# Substitutions in a minibinder against single-stranded DNA-binding protein

The target was single-stranded DNA-binding protein.

Target sequence: MSLRNKVTLIGYTGKEVETVNFESGNVKASVSLATSDHYTNAKGEKVEETQWHNLIAFGKVAEILQKFVPKGKEIAIEGKLTYRSYDDKDGVKRYITEIRVDEILLLGGK

Starting binder: SKKEEEEFLKLKKEKREGAKKEIKKYLKEEGYSKDKRKELYNLMVDEGEDMLDRLRPYLEHLAQISASFILRVLIQRVVAAQ

Co-folded model of the target and the binder:
């Protein structure tokens, strides 16, 4: 595993996993992940901050996401940041940051 | 199958022992007291066992999971959650 681009996140999935099947037979899985952080701000106030991440996966990790990760499931992932752009249905170029998942652990309850 | 269960148990043992080694090293390097190290070690081992069991259907993925990733997750869930 390369240390040049490495991300570790622990959080809860925000929706059901979406899958795309390619002609090659490969499967891509996509899901959002919410991570929460608690800290004390400059005013001394305790704050909870939630960040949303776009996860993508292929192969065995995609299968695990599809079969064992329902909405609201707590998971830990390790992967890499990727960046891409696409044109939306109105022709507007959009930029997206995605985390390609290399390793996953299933946490919490059932 | 019986063969798949045997392979799972073999892989789980390998990952468990690797995680135990990393946990012991971490707790000692952090300077926890002997009693606290024992308490946290037991909690981390128990949580780690549960995480490994959840990967029973996915032997190839279980085989590839790094001990450092397991340790980082255990630190967050057991140590940071206290």

All structures and binding effects described here, however plausible, were computed rather than measured.

## 1. p.Asp46Lys + p.His61Asn

Binder Asp46 had no lasting target contact, while His61 lay against target Ile64, Glu103 and Ile104, hydrogen-bonding to the Ile104 backbone. The variant scored above the starting design and became the parent for further substitutions. Asn61 bonded to the backbone of target Ile104 and Leu106. Since Lys46 stayed off the target, Asn61 seemed the likelier contributor, though neither was tested alone.

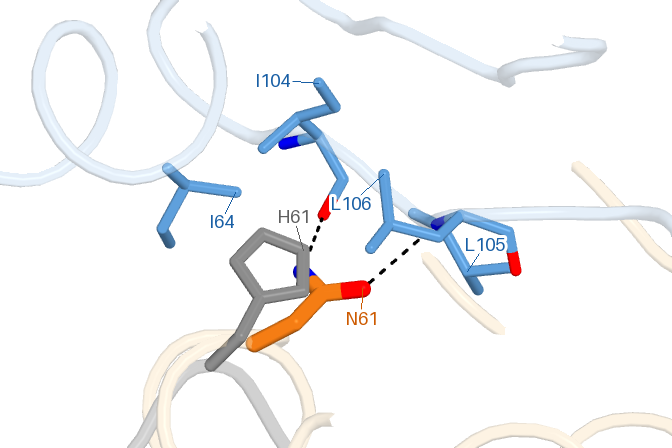
The p.His61Asn site, old side chain gray and new orange, with target Ile64, Ile104 and Leu106 in blue. Each close-up shows one of several predicted models, with close polar atoms joined by dashes; some don't hold up in repeat predictions, and the text doesn't count them.

## 2. p.Ser66Tyr

Ser66, in a binder loop, hydrogen-bonded to target Glu103 through its backbone and side chain. Tyrosine scored far below the parent. The complex could not be modelled reliably; perhaps the ring was too bulky for this close approach.

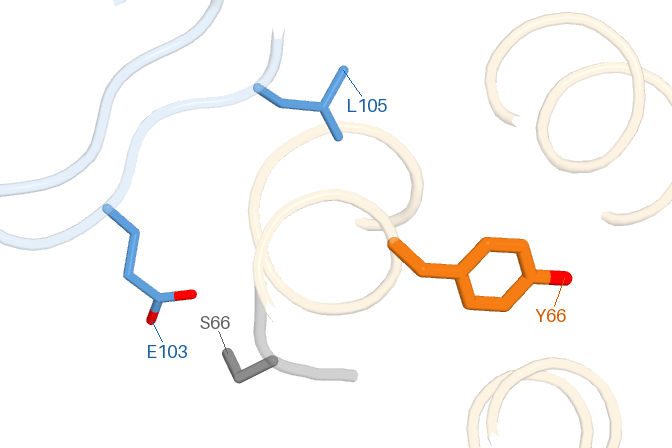
The p.Ser66Tyr substitution overlaid on the parent's pose, with target Glu103 and Leu105.

## 3. p.Arg72His

In binder helix 4, Arg72 formed a salt bridge with target Glu78, close to the like-charged Lys6. This variant scored far below the parent. His72 only grazed target Thr8 and Ile10. The ring may have fitted poorly, so the lost charge was not necessarily the cause.

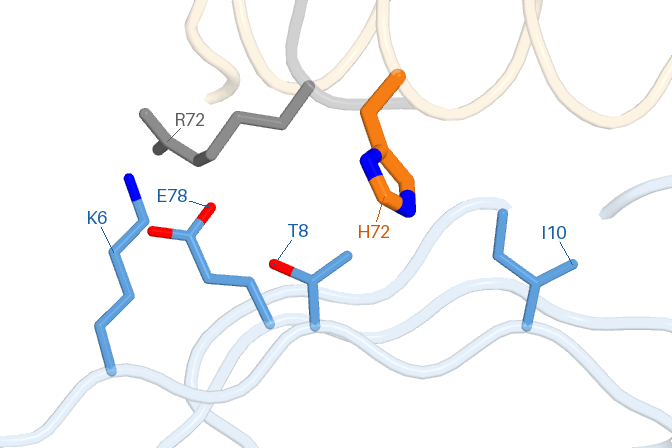
The p.Arg72His site with target Lys6, Thr8, Ile10 and Glu78.

## 4. p.Phe69Tyr + p.Arg77Lys

Binder Phe69 covered the target strands at Ala76 to Glu78 and Glu103 to Leu105, and Arg77 paired with target Glu74. Together the substitutions scored below the parent. Tyr69 bonded to the backbone of target Ala76 and Ile77, but Lys77 lost the salt bridge and binder Ser66 its backbone bond. These losses may have outweighed the gains.

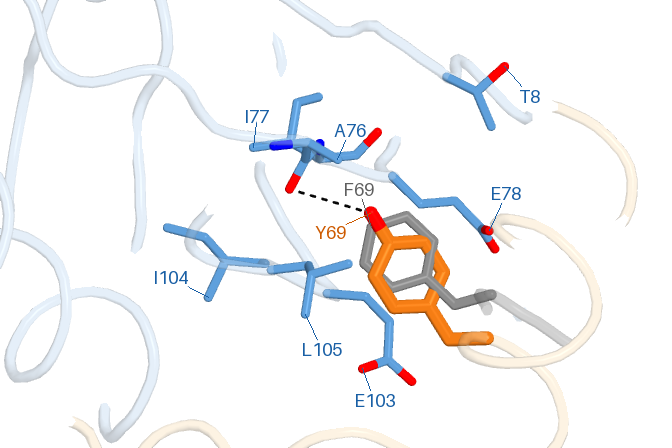
The p.Phe69Tyr site with target Ala76, Ile77, Glu78 and Glu103.

## 5. p.Asn61Lys + p.Phe69Ile

Binder Asn61 held the backbone of target Ile104 and Leu106, while Phe69 spanned the strands. The pair scored far below the parent. No dependable pose emerged, though removing both a hydrogen-bonding amide and a broad ring plausibly left too little anchorage.

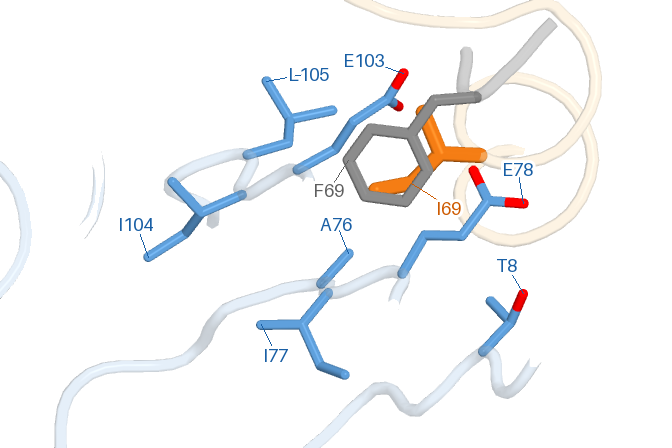
The p.Phe69Ile site with target Ala76, Glu78, Glu103 and Leu105.

## 6. p.Asn61His + p.Arg77Ile

Besides its backbone bonds, binder Asn61 touched target Ile64; Arg77 bridged to target Glu74. The result scored below the parent. His61 bonded to target Leu106 but not Ile104, and binder Ile77 merely brushed target Ile10. Incomplete backbone bonding was a plausible cost, although the two effects were not separated.

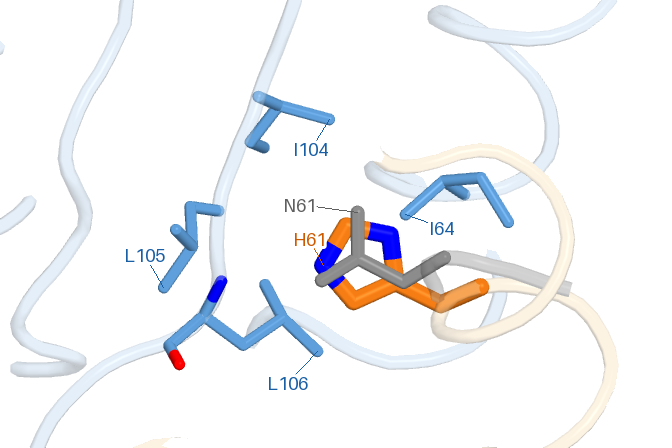
The p.Asn61His site with target Ile64, Ile104 and Leu106.

## 7. p.Leu55Ile + p.Gln76Ser

Leu55, in binder helix 2, rested on target Leu106, and Gln76 on target Ile10. This combination scored below the parent. Ile55 switched to target Leu105, and Ser76 scarcely reached Ile10. Altered branching or shorter reach may have loosened the fit, despite contacts gained elsewhere.

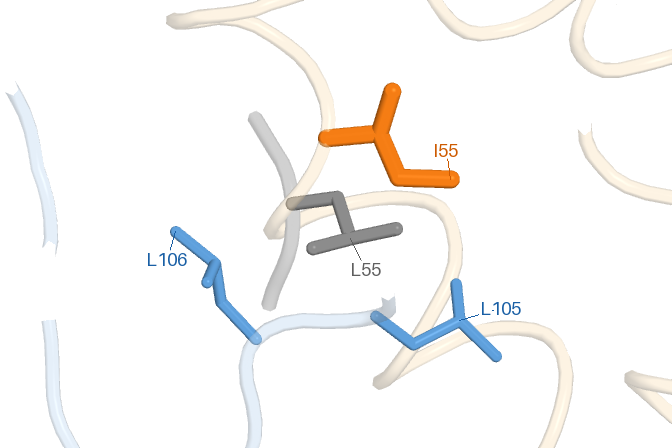
The p.Leu55Ile site with target Leu105 and Leu106.

## 8. p.Val73Trp

Binder Val73 sat against target Ala76. With tryptophan there, the design scored below the parent. Trp73 reached target Leu105 and Leu107, but binder Gln76 left target Ile10, and binder Glu60 and Arg77 lost salt bridges. The large ring probably disturbed the seating of helix 4.

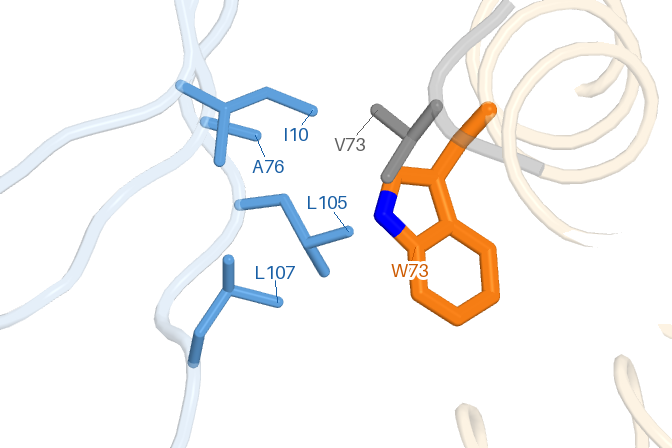
The p.Val73Trp site with target Ile10, Ala76, Leu105 and Leu107.

## 9. p.Ile65Leu + p.Phe69His

Binder loop residue Ile65 touched target Leu105, part of the patch beneath Phe69. The variant scored far below the parent. Leu65 kept that contact, whereas His69 hydrogen-bonded to target Glu103 and lost Ala76 and Leu105. A smaller, polar ring likely covered this patch poorly, though Leu65 could also have contributed.

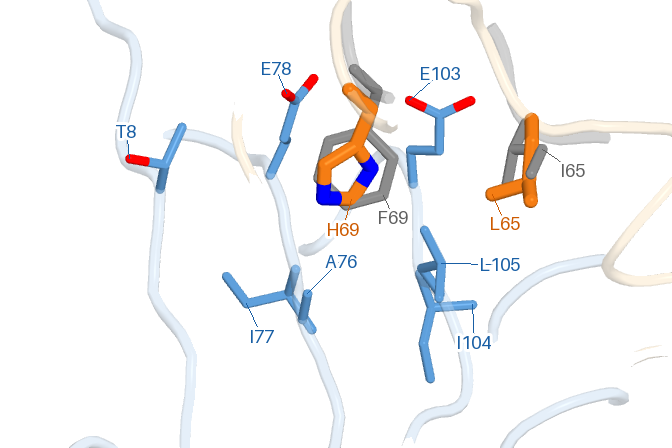
The p.Ile65Leu + p.Phe69His sites with target Ala76, Glu103 and Leu105.

## 10. p.Ile70Leu

Ile70, in binder helix 4, made no persistent target contact. Leucine scored above the parent and was carried forward. It touched target Leu105 only lightly, but binder Leu55 and Val73 now met that residue too. The benefit may have been indirect, with neighbours settling around a hydrophobic side chain.

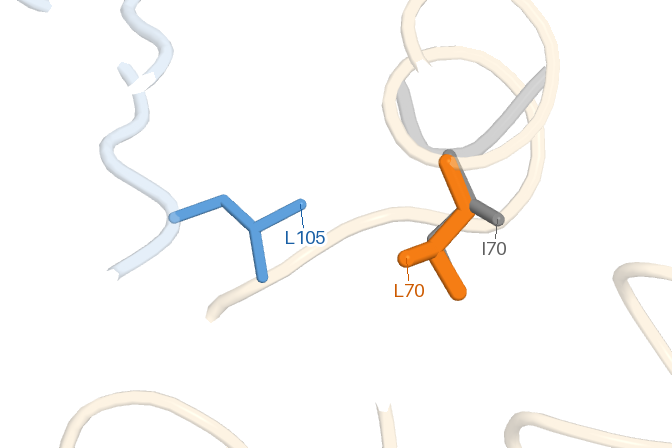
The p.Ile70Leu site with target Leu105.

## 11. p.Leu55Tyr + p.Tyr58Ala

Binder Leu55 contacted target Leu105 and Leu106, and loop residue Tyr58 contacted target Phe68 and Leu106. These substitutions scored far below the parent. Tyr55 bonded to the target backbone from Ile104 to Leu106, binder Asn61 lost its bonds there, and Ala58 retained only Phe68. Competition for the backbone, lost aromatic packing or both could have been responsible.

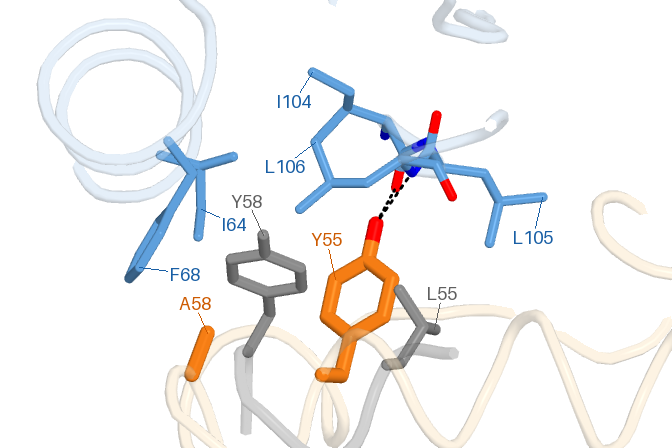
The p.Leu55Tyr + p.Tyr58Ala sites with target Phe68 and Ile104 to Leu106.

## 12. p.Arg72His

In the current parent, binder Arg72 lay against target Lys6 and salt-bridged to Glu78. Histidine again scored far below the parent. This time it hydrogen-bonded to Glu78, so the contacts did not readily explain so large a drop.

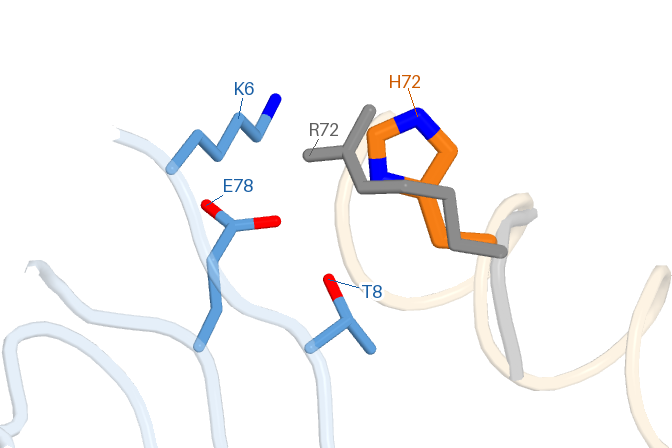
The p.Arg72His site with target Lys6, Thr8 and Glu78.

## 13. p.Gln64Met + p.Arg77Ile

Gln64, in binder helix 3, touched target Ile64 and bonded to the Ile104 backbone; binder Arg77 by now only skimmed target Glu74 and Leu107. The variant scored above the parent and replaced it. Met64 kept the Ile64 contact without the bond, and binder Ile77 settled on target Ile10. Hydrophobic packing at either site may have helped.

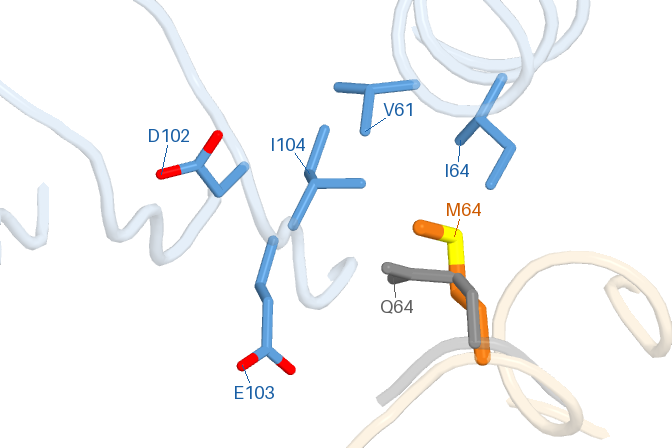
The p.Gln64Met site with target Val61, Ile64 and Ile104.

## 14. p.Leu55Trp + p.Ile65Leu

Binder Leu55 and Ile65 shared target Leu105, with Leu55 also reaching Leu106. The pair scored far below the parent. Trp55 extended to target Ile104 and Leu65 stayed on Leu105, but binder Asn61 lost its hold on Leu106. Crowding by tryptophan seemed plausible, without excluding a cost from Leu65.

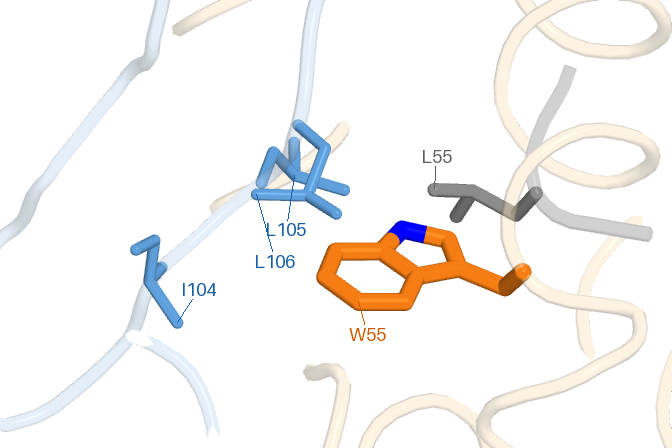
The p.Leu55Trp site with target Ile104, Leu105 and Leu106.

## 15. p.Asn61Asp + p.Leu70Phe

Binder Asn61 bonded to target Ile104 and Leu106, while Leu70 grazed target Leu105. This design scored far below the parent. The binder shifted: Phe70 leaned on Leu105, and Asp61 met target Lys60 and Ile64 with no backbone bonds. Aspartate lacks asparagine's side-chain hydrogen-bond donor, a possible cause alongside the added bulk of Phe70.

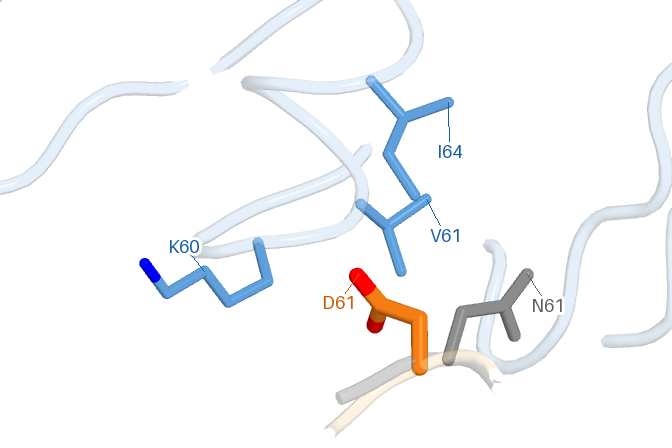
The p.Asn61Asp site with target Lys60, Val61 and Ile64, the parent overlaid on the variant's pose.

## 16. p.Arg54Ser

Arg54, in binder helix 2, made only glancing contact with target Gly108. Serine scored about level with the parent and was not kept. Its contact was equally faint, suggesting that this side chain contributed little.

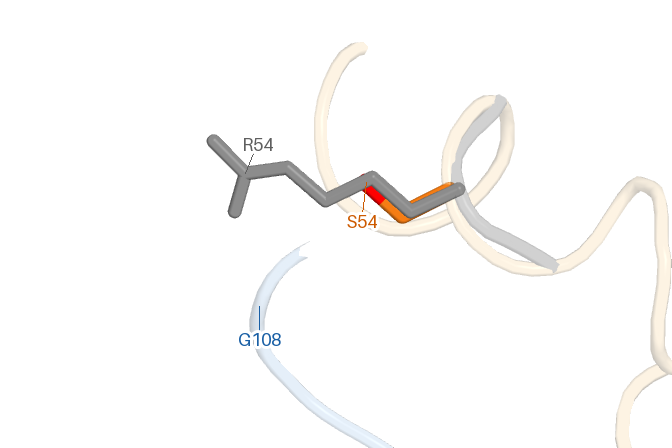
The p.Arg54Ser site with target Gly108.

## 17. p.Asn61Ser

Binder Asn61 nestled against target Ile64 and Leu106 while bonding to the strand backbone. The variant scored below the parent. Ser61 preserved the packing but not the bonds, probably because it was too short. As a lone substitution, it gave the clearest evidence that those bonds mattered.

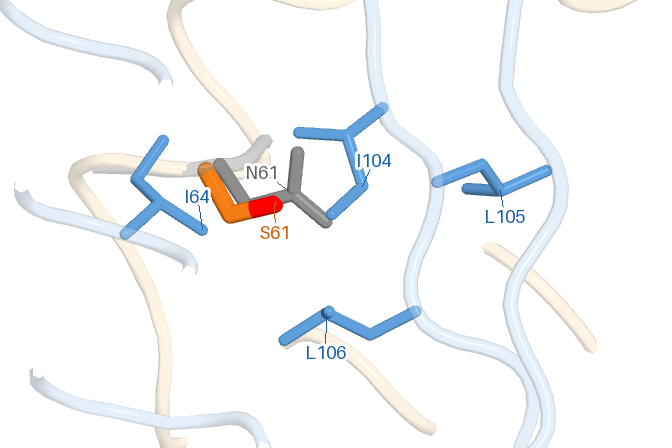
The p.Asn61Ser site with target Ile64, Ile104 and Leu106.

## 18. p.Tyr58Met + p.Gln76Asp

Binder Tyr58 lay on target Phe68 and Leu106, and Gln76 on target Ile10. Their replacements scored far below the parent. Both kept those partners, but binder Leu55 lost its contact with Leu106, Asn61 its bond there, and Glu60 its salt bridge to target Lys67. Losing the ring may have unsettled its neighbours, and a charge beside Ile10 may have been costly.

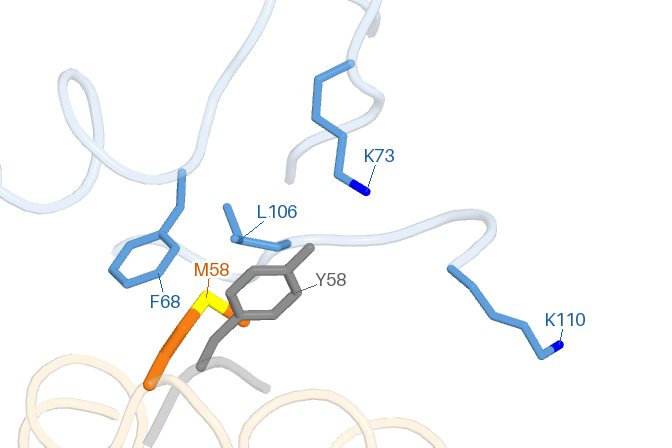
The p.Tyr58Met site with target Phe68, Lys73, Leu106 and Lys110.

## 19. p.Arg72Asn

Binder Arg72 still paired with target Glu78 near Lys6. Asparagine scored about the same as the parent, which was retained. Asn72 hydrogen-bonded to Glu78, so the salt bridge appeared dispensable. Histidine had also bonded there in variant 12, hinting that its penalty came from shape.

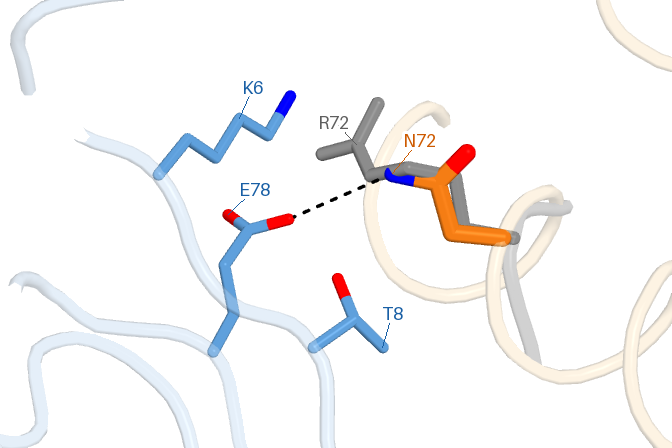
The p.Arg72Asn site with target Lys6, Thr8 and Glu78.

## The final design

The best design was variant 13, carrying p.Asp46Lys + p.His61Asn + p.Gln64Met + p.Ile70Leu + p.Arg77Ile. It scored far above the start, with a confidently predicted interface.

Final binder: SKKEEEEFLKLKKEKREGAKKEIKKYLKEEGYSKDKRKELYNLMVKEGEDMLDRLRPYLENLAMISASFLLRVLIQIVVAAQ

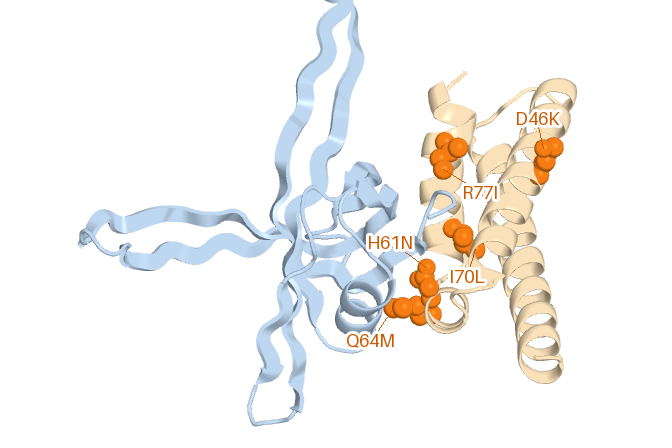
The final complex, with the target pale blue, the binder pale orange and substituted side chains as orange spheres.

## What this target wanted

The predictions favored a binder built around the target strand from Glu103 to Leu106. Binder Asn61 supplied an amide for its backbone, the small Ser66 bonded to Glu103, and Phe69 laid a nonpolar ring across this strand and its neighbour.

Around them, the models preferred moderately sized aliphatic residues (binder Leu55, Ile65, Leu70 and Val73) near target Leu105, and Tyr58 against target Phe68 and Leu106. Binder Met64 and Ile77, favored as a pair, met target Ile64 and Ile10 respectively, with Gln76 also on Ile10. Binder position 72 accepted arginine or asparagine facing target Glu78, and position 54 tolerated serine.

The predictions argued against histidine at binder position 72 and large rings at 66 or 73. Paired substitutions also cast doubt on large rings at 55 and on replacing Tyr58 or Phe69. Extra contacts did not compensate when the backbone bonds of Asn61 were lost.